The target is a cyclophilin-like domain-containing protein from Gammaproteobacteria.

Target sequence: MKVNMKVNQQVYRIELSDTPAARAFAQTLPVTLKMDDLNRNEKFAELAQALPTREARAGTIHAGDIMLYGTQTLVVFYQTFSSDYRYTPLGKIVAPDGLEAGLGEGTAEVTFY

Starting antibody Fv, with its heavy (H:) and light (L:) chains each numbered sequentially: VH: QVQLQESGPGLVKPSETLSLTCTVSGFSVTSDPWHWVRQAPGKGLEWLGVIFPQGDVEYNTPFTSRLTISVDTSKNQFSLKLSSVTAADTAVYYCARFNPFGVHHWGQGTLVTVSS VL: EIVLTQSPDFQSVTPKEKVTITCRASQSIRRRLHWYQQKPDQSPKLLIKHASKLASGIPSRFSGSGSGTDFTLTINSLEAEDAATYYCQQSLTEILTFGQGTKLEIK

The two are predicted to dock like this:
């Protein structure tokens, strides 16, 4: 299942997982979120509604991974790093090259459709 | 706004089970992991464990045989049971919400005294 | 288990002084280190999150620094109300640990 992410006139293609969580996320689209930055690794925002979860420890997170923390926090990762936090995977950006620059510093307005 | 409130008996006899409940207001108990932390009088903070949205738990190693954390979604609450208590379990017990994005909410704490 | 060791355990301080408290982790926790202030009979209050980010409503005289294993909380120009116990806390995962605490008292 394919959806898009637009930020600052750039559009990224997302391949969503074939899971209840990813299907539920897709049903909320289109959505525009004000995404805050954490540690120059990721952008995050609270969704309007809880999604179903299937949490597992992340292990290696890759740039472009899209995950859910808890039931309502959407996370777009733009660095590759190791994490022992539990997330529900939602999907990944197909071509994440330049994603950090595309998302920009600080808070970003991000549209998923 | 999110509020956490501990409730339960303030006095528990040795060898019995300490049982506390945290009532969550302003947020769904199923939305985040939830924590218990305690502090013995004059001592530091001690993490006890966490329960995740899907019901999994992680306990601090010394407590794995005595500690149970659970959720009651119909009441928007999560709970602590600590079995076989001794005087060493006398502490202020806090429920708390922590997440990797900098959210740190604490209850006001409730003192539980273990005494015969 | 990630152990956090604070230094000093206790410090008697004079108002207007600069105070530093250190926290050393037994392994790298990157910047997943937070600082709390606790006054008697109160819940811990978040001061600094993610090593250096000031929490909402906290006076700018508080600051934090460090990454990896070595972290510092600094109070520039101590005020009387800053007499409290200070804890560091790591959150590399949902399995948390706290430092043993540093008590600041006013001379």
């Amino acid at each position: 299942m394919k959806v898009n992410m637009k930020v600052n006139q750039q559009v990224y293609r997302i391949e969503l997982s074939d899971t209840p969580a990813a299907r539920a996320f897709a049903q909320t689209l289109p959505v525009t979120l004000k995404m805050d930055d954490l540690n120059r690794n990721e952008k995050f925002a609270e969704l309007a509604q809880a999604l179903p979860t299937r949490e597992a420890r992340a292990g290696t997170i890759h740039a472009g991974d899209i995950m859910l923390y808890g039931t309502q926090t959407l996370v777009v990762f733009y660095q590759t790093f190791s994490s022992d936090y539990r997330y529900t995977p939602l999907g990944k950006i197909v071509a994440p090259d330049g994603l950090e620059a595309g998302l920009g510093e600080g808070t970003a307005e991000v549209t998923f459709y | 706004q999110v509020q956490l409130q501990e409730s339960g008996p303030g006095l528990v006899k040795p060898s019995e089970t300490l049982s506390l409940t945290c009532t969550v207001s302003g947020f769904s108990v199923t939305s985040d992991p939830w924590h218990w932390v305690r502090q013995a009088p004059g001592k530091g903070l001690e993490w006890l464990g966490v329960i995740f949205p899907q019901g999994d738990v992680e306990y601090n190693t010394p407590f794995t045989s005595r500690l149970t954390i659970s959720v009651d979604t119909s009441k928007n609450q999560f709970s602590l049971k600590l079995s076989s208590v001794t005087a060493a379990d006398t502490a202020v017990y806090y429920c708390a919400r922590f997440n990797p994005f900098g959210v740190h909410h604490w209850g006001q704490g409730t003192l539980v005294t273990v005494s015969s | 288990e990630i152990v956090l060791t604070q230094s000093p355990d206790f410090q008697s301080v004079t108002p207007k002084e600069k105070v530093t408290i250190t926290c050393r982790a037994s392994q790298s926790i990157r910047r997943r280190l937070h600082w709390y202030q606790q006054k008697p009979d109160q819940s811990p209050k978040l001061l600094i999150k993610h090593a250096s980010k000031l929490a909402s409503g906290i006076p700018s005289r508080f600051s934090g620094s460090g990454s990896g294993t070595d972290f510092t909380l600094t109070i520039n120009s101590l005020e009387a109300e800053d007499a409290a116990t200070y804890y560091c806390q790591q959150s590399l995962t949902e399995i948390l640990t706290f430092g043993q605490g540093t008590k600041l008292e006013i001379k």

Nothing here was measured: all structures and effects on binding are a model's predictions.

The first mutant carried H:P53V in CDR-H2, and its predicted effect was positive. Valine lay against target E55, G70 and T71, just as proline had, while L:S91 lost a side-chain hydrogen bond to target Y85. Those contacts don't explain the gain, though valine may fit the spot more comfortably while keeping it nonpolar. This mutant became the reference, the design on which new swaps were made and judged.

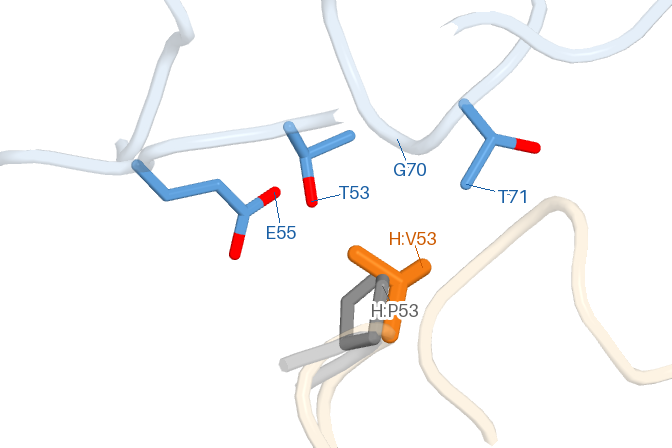
H:P53V, with the old side chain in gray, the new one in orange, and target T53, E55, G70 and T71 in blue. Here and below, any dashes link polar atoms that lie close in one sampled model; the text goes by what most predictions agree on, which may be fewer bonds.

H:F98G, in CDR-H3, was expected to give a much weaker binder. Phenylalanine and glycine both only grazed target Y69, but nearby H:F101 lost contact with target Y69 and V75. The ring at position 98 may support the loop's shape, something a flexible glycine would do poorly.

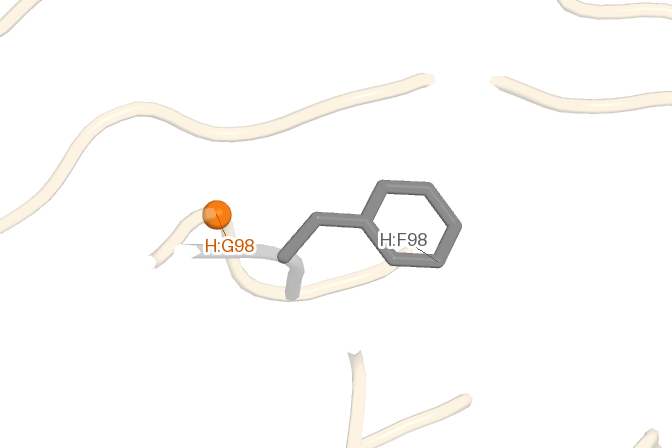
H:F98G, with no target residue close enough to be drawn.

For H:P100N/L:R32K/L:E94Y, the predicted effect was strongly negative. In CDR-H3, asparagine kept proline's contacts with target Y69 and Y85 and added hydrogen bonds to Y69 and Y87. The CDR-L3 tyrosine preserved glutamate's bond to target Y69, and the CDR-L1 lysine stayed peripheral, but H:P33 came away from Y69. No single swap could be blamed.

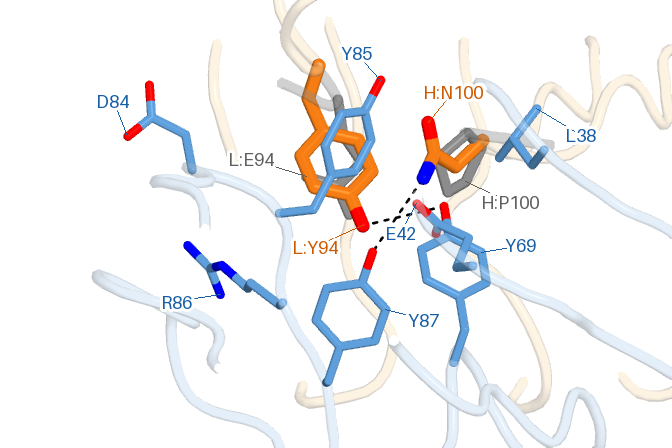
H:P100N and L:E94Y among target residues including Y69, Y85 and Y87.

Swapping the CDR-H3 ring for a branched side chain, H:F101I, had a large negative predicted effect. Phenylalanine had covered a largely hydrophobic patch on the target's strands, made of L38, F44, Y69, T73 and V75. Isoleucine no longer reached Y69 or V75, which may have been costly in this design.

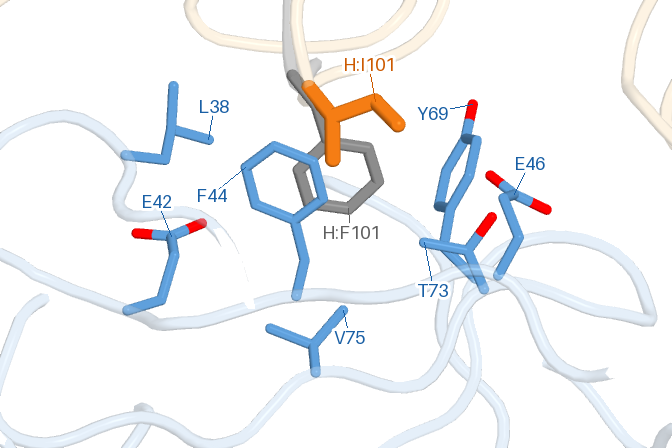
H:F101I facing target L38, F44, Y69, T73 and V75.

The H:V53T mutant was expected to be a weaker binder. Threonine resembles valine in shape but carries a hydroxyl, and it formed hydrogen bonds to target T53 and E55 while giving up contact with T71. Its neighbor H:Q54 also stopped resting against target E55. The new bonds may not have repaid the cost of taking a polar group out of water.

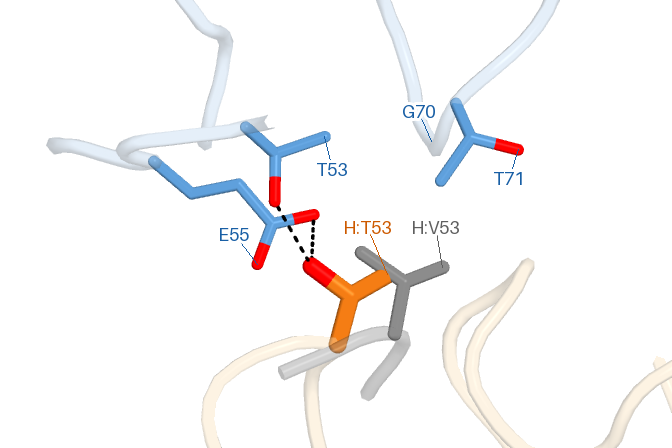
H:V53T beside target T53, E55, G70 and T71.

Next came H:S31Y/H:F52W/H:Q54E, with a strongly negative predicted effect. Tyrosine in CDR-H1 kept a hydrogen bond to target Q72 but lost serine's backbone pairing with T71. Tryptophan leaned on target R86 as phenylalanine had. The new glutamate traded a bond to the backbone of target E55 for one to T53, and both it and H:D32 sat near E55's negative charge. Repulsion and the lost backbone bond were plausible causes, but were not separated.

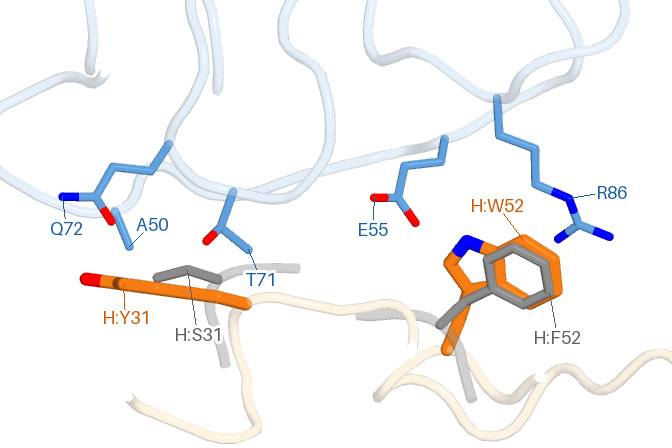
H:S31Y and H:F52W with target A50, E55, T71, Q72 and R86.

H:F52D/H:Q54N/L:R30G was expected to be a far weaker binder. Aspartate replaced the ring's contact with target R86 by a salt bridge, but lay close to the acidic E55. Asparagine retained the bond to the backbone of target E55, while glycine in CDR-L1 lost arginine's bond to the backbone of target S82. An extra salt bridge from L:E94 to target R86 did not rescue the combination.

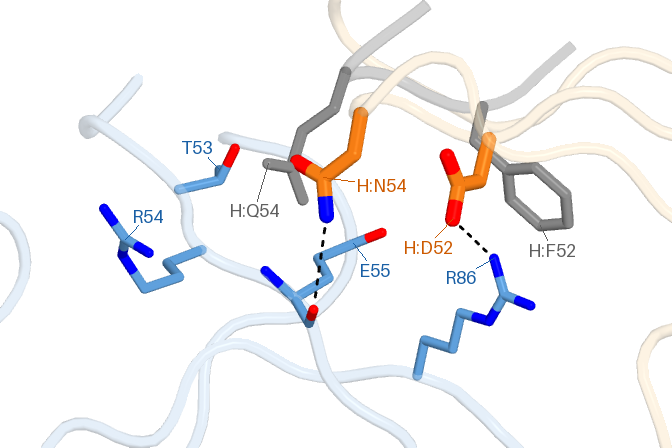
H:Q54N and H:F52D near target T53, R54, E55 and R86.

On its own, H:F52D had a negative predicted effect. Again aspartate paired with target R86 at the price of approaching E55. Between opposite charges, a neutral ring probably serves better, since it can lie against the arginine without repelling the glutamate. The penalty was smaller than in the triple mutant, suggesting that one or both of the other swaps had added to it.

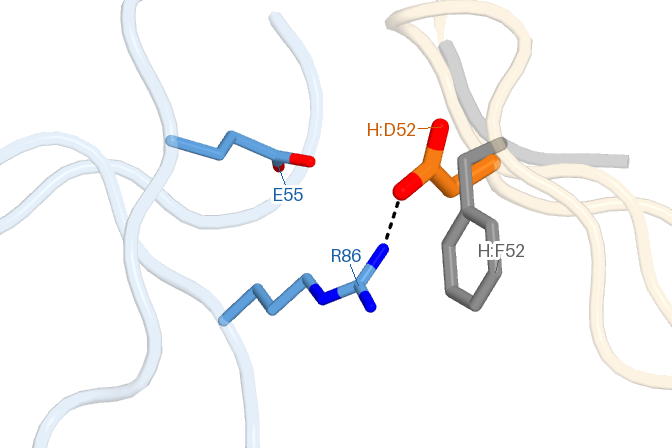
H:F52D with target E55 and R86.

With L:T93S in CDR-L3, the antibody was expected to be a stronger binder. Serine kept threonine's contact with target D84 despite lacking its methyl group, and over in the heavy chain H:V53 picked up a contact with target T53. The local contacts offered no clear reason for the improvement. This mutant became the reference, carrying H:P53V/L:T93S.

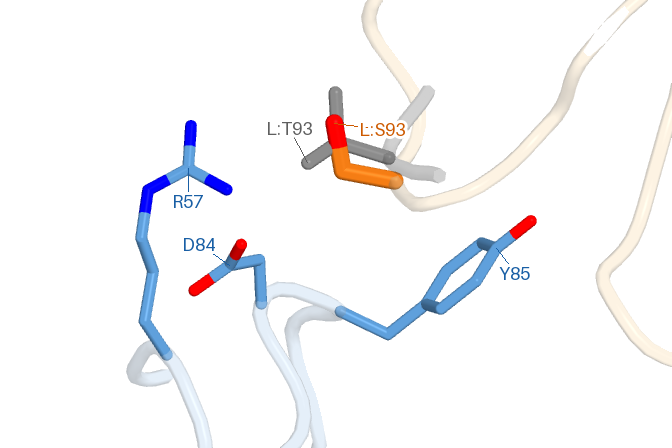
L:T93S alongside target R57, D84 and Y85.

The predicted effect of H:P100N alone was strongly negative. Proline had nestled against target Y69 and Y85, whereas asparagine kept Y85, lost Y69 and made a hydrogen bond to Y87. Proline both restrains a loop and offers a nonpolar surface to aromatic rings, and a polar bond was apparently a poor substitute.

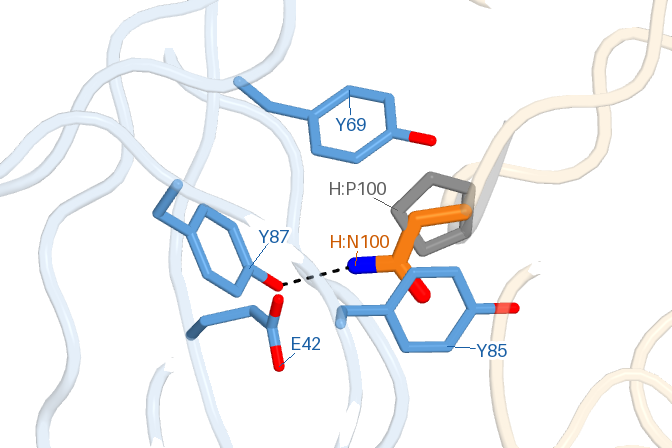
H:P100N among target E42, Y69, Y85 and Y87.

H:E58D/H:F101Y/L:R30G left predicted binding essentially unchanged. The shorter acid in CDR-H2 preserved the salt bridges to target R57 and R86. Tyrosine held phenylalanine's contacts, reached target E42 and hydrogen-bonded to Y87, while glycine dropped the bond to target S82. Gains and losses may have canceled, or each may have been small. The reference stayed as it was.

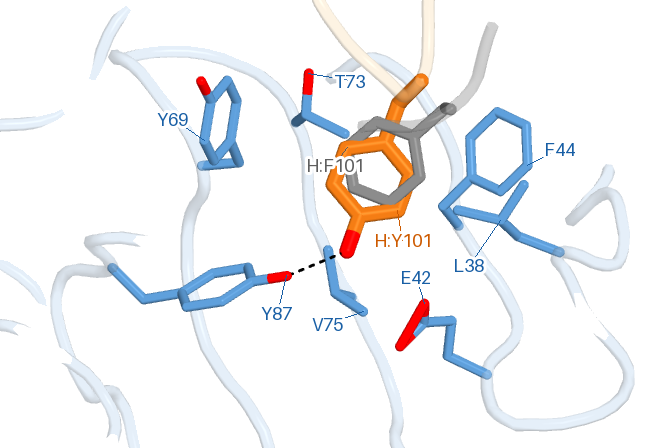
H:F101Y with target residues including E42, F44, Y69 and Y87.

A much weaker binder was expected from H:V53E. Valine's close fit against target T53, E55, G70 and T71 gave way to a hydrogen bond with T53 and a negative charge beside E55. H:Q54 also lost its contact with target R54 and its bond to the E55 backbone. Charge repulsion would explain why glutamate fared even worse here than neutral threonine.

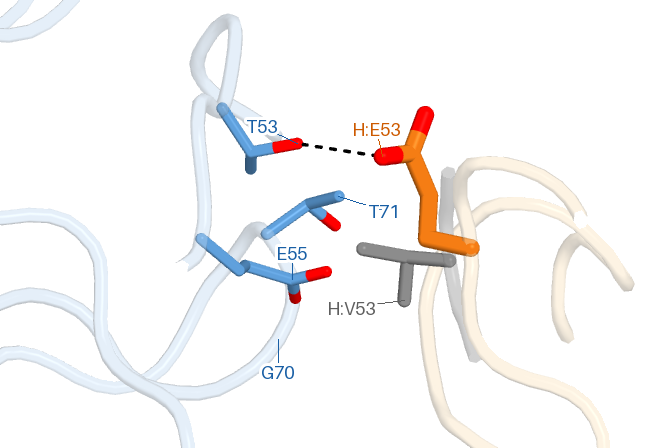
H:V53E next to target T53, E55, G70 and T71.

For H:F101L, the predicted effect was negative. Leucine still touched target L38, F44, T73 and V75 but missed Y69, and new light-chain contacts with target F81 and Y85 did not compensate. Keeping V75 may be why it cost less than isoleucine, although neither matched phenylalanine as a lone swap.

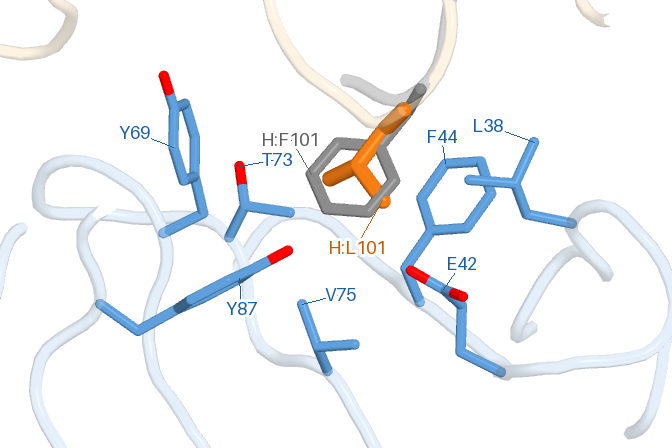
H:F101L facing target L38, F44, Y69, T73 and V75.

L:I95P, in CDR-L3, had a large negative predicted effect. Isoleucine had only brushed target R57, and the mutant could not be placed reliably on the target, so there were no new contacts to interpret. Proline restricts the backbone and removes its amide hydrogen, which may have distorted the loop.

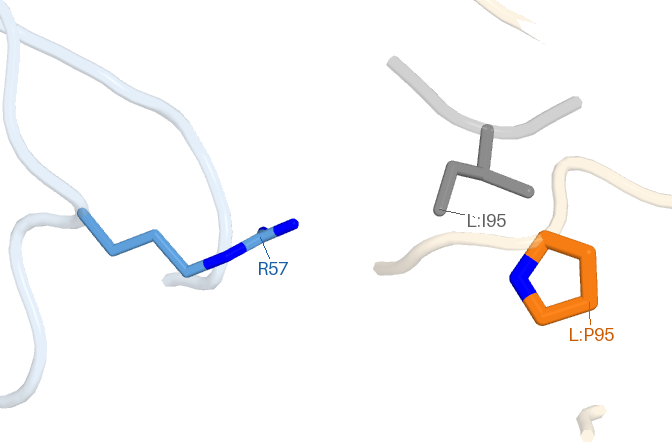
L:I95P with target R57.

The H:P100V mutant was expected to bind more weakly. Valine maintained proline's contacts with target Y69 and Y85, but L:E94 lost its hydrogen bond to Y69 as L:S93 gained a backbone bond to Y85. The milder penalty compared with asparagine suggested that nonpolar surface supplies part of proline's value, with its rigid ring perhaps supplying the rest.

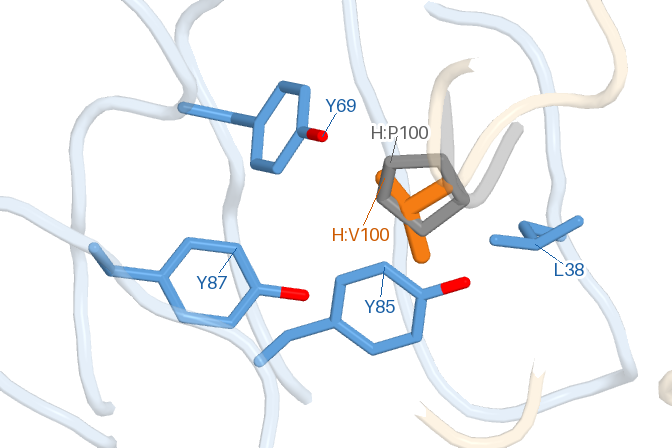
H:P100V among target L38, Y69, Y85 and Y87.

Together, H:F101V/L:H50F/L:L92S had a positive predicted effect. Valine retained only target F44 and T73 from the patch phenylalanine had covered. The new CDR-L2 phenylalanine met target L38 and N39, as histidine had, and position 92 in CDR-L3 remained at the fringe of target D84 and Y85. Elsewhere, H:V53 and H:Q54 gained backbone hydrogen bonds to target E55, H:P100 reached target Y87, and L:R30 lost its bond to target S82.

The result was surprising after isoleucine and leucine at H:101. A smaller residue there may have let the loops settle differently, or a more hydrophobic partner for target L38 may have outweighed a loss. No swap was isolated, and all three passed into the new reference.

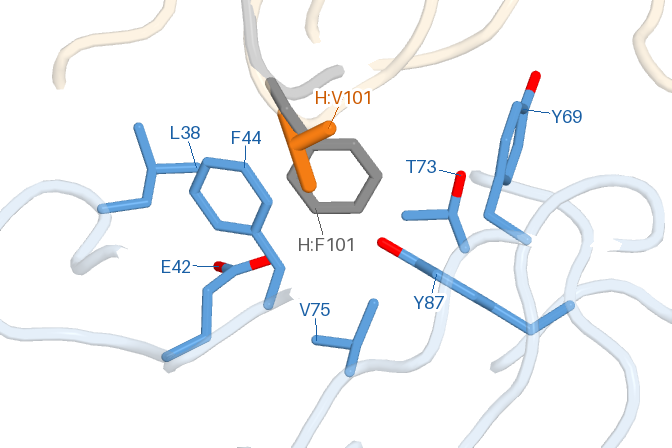
H:F101V with target residues including L38, F44, Y69 and T73.

L:S91R, in CDR-L3, made no appreciable difference to predicted binding. The hydrogen bond from this position to target Y85 used the binder's backbone, which probably explains why it survived so different a side chain. H:V101 lost contact with target T73, and the swap was not kept.

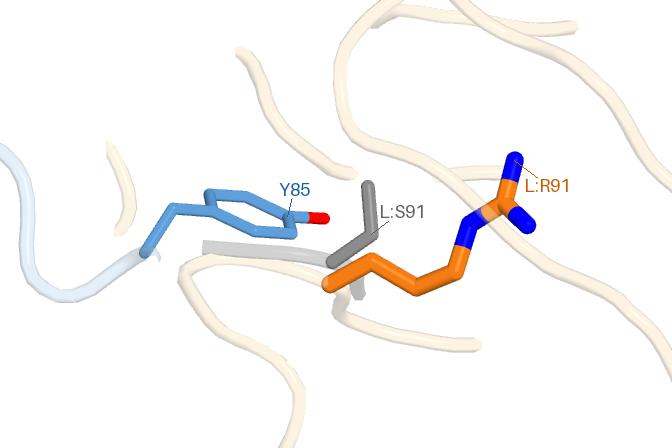
L:S91R beside target Y85.

H:V101M/L:F50E/L:S93F was expected to be a much weaker binder. Methionine added contact with target Y69, and the CDR-L3 phenylalanine made backbone hydrogen bonds to target R57 and D84. Glutamate, however, abandoned target L38 and scarcely reached N39. The backbone bonds from H:V53 and H:Q54 to target E55 disappeared, as did the contact between H:P100 and target Y87. A charge at L:50 may suit the target's leucine poorly, but its share of the penalty was unknown.

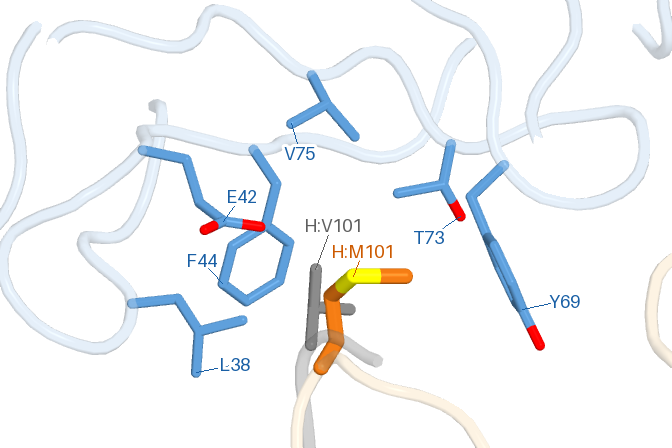
H:V101M with target residues including F44, Y69 and T73.

The best design overall carried H:P53V/H:F101V/L:H50F/L:L92S/L:T93S. It was expected to be a far stronger binder than the starting antibody, and its interface was modelled with confidence.

Final sequence: VH: QVQLQESGPGLVKPSETLSLTCTVSGFSVTSDPWHWVRQAPGKGLEWLGVIFVQGDVEYNTPFTSRLTISVDTSKNQFSLKLSSVTAADTAVYYCARFNPVGVHHWGQGTLVTVSS VL: EIVLTQSPDFQSVTPKEKVTITCRASQSIRRRLHWYQQKPDQSPKLLIKFASKLASGIPSRFSGSGSGTDFTLTINSLEAEDAATYYCQQSSSEILTFGQGTKLEIK

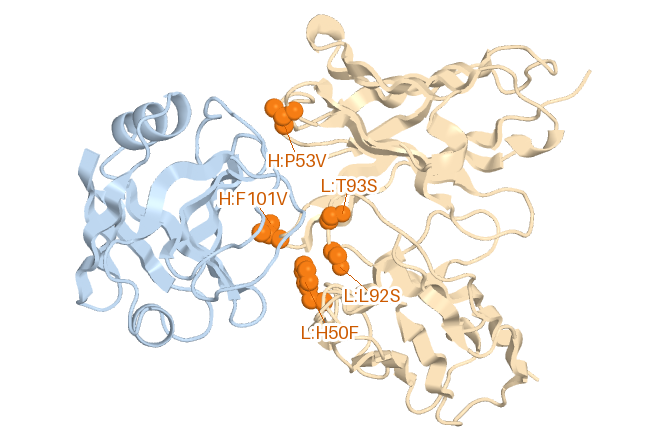
The whole final complex, with the target in pale blue, the binder in pale orange and side chains that differ from the start as orange spheres.

For this target, the predictions favor nonpolar contacts on and around its exposed aromatic residues. Proline is preferred at H:100, against target Y69, Y85 and Y87, and phenylalanine at H:98 appears to support that loop. The patch around target F44 and L38 suits hydrophobic side chains at H:101 and L:50, best chosen together: phenylalanine beat isoleucine and leucine at H:101, while valine succeeded in the company of L:H50F/L:L92S.

Near target E55, the predictions favor a compact, nonpolar valine at H:53 and a neutral ring at H:52. Acids sit better at H:56 and H:58, where both pair with target R86 and the latter also with R57. Serine is preferred to threonine at L:93, beside target D84. The best model also retains hydrogen bonds from H:S31 to target T71 and Q72, from L:E94 to target Y69, and from the L:91 backbone to target Y85, though their separate worth was not established.

The predictions argue against acids near target E55, polar replacements at H:53 or H:100, glycine at H:98 and proline at L:95. Extra hydrogen bonds and salt bridges were no guarantee of stronger predicted binding, especially when they displaced a good nonpolar fit.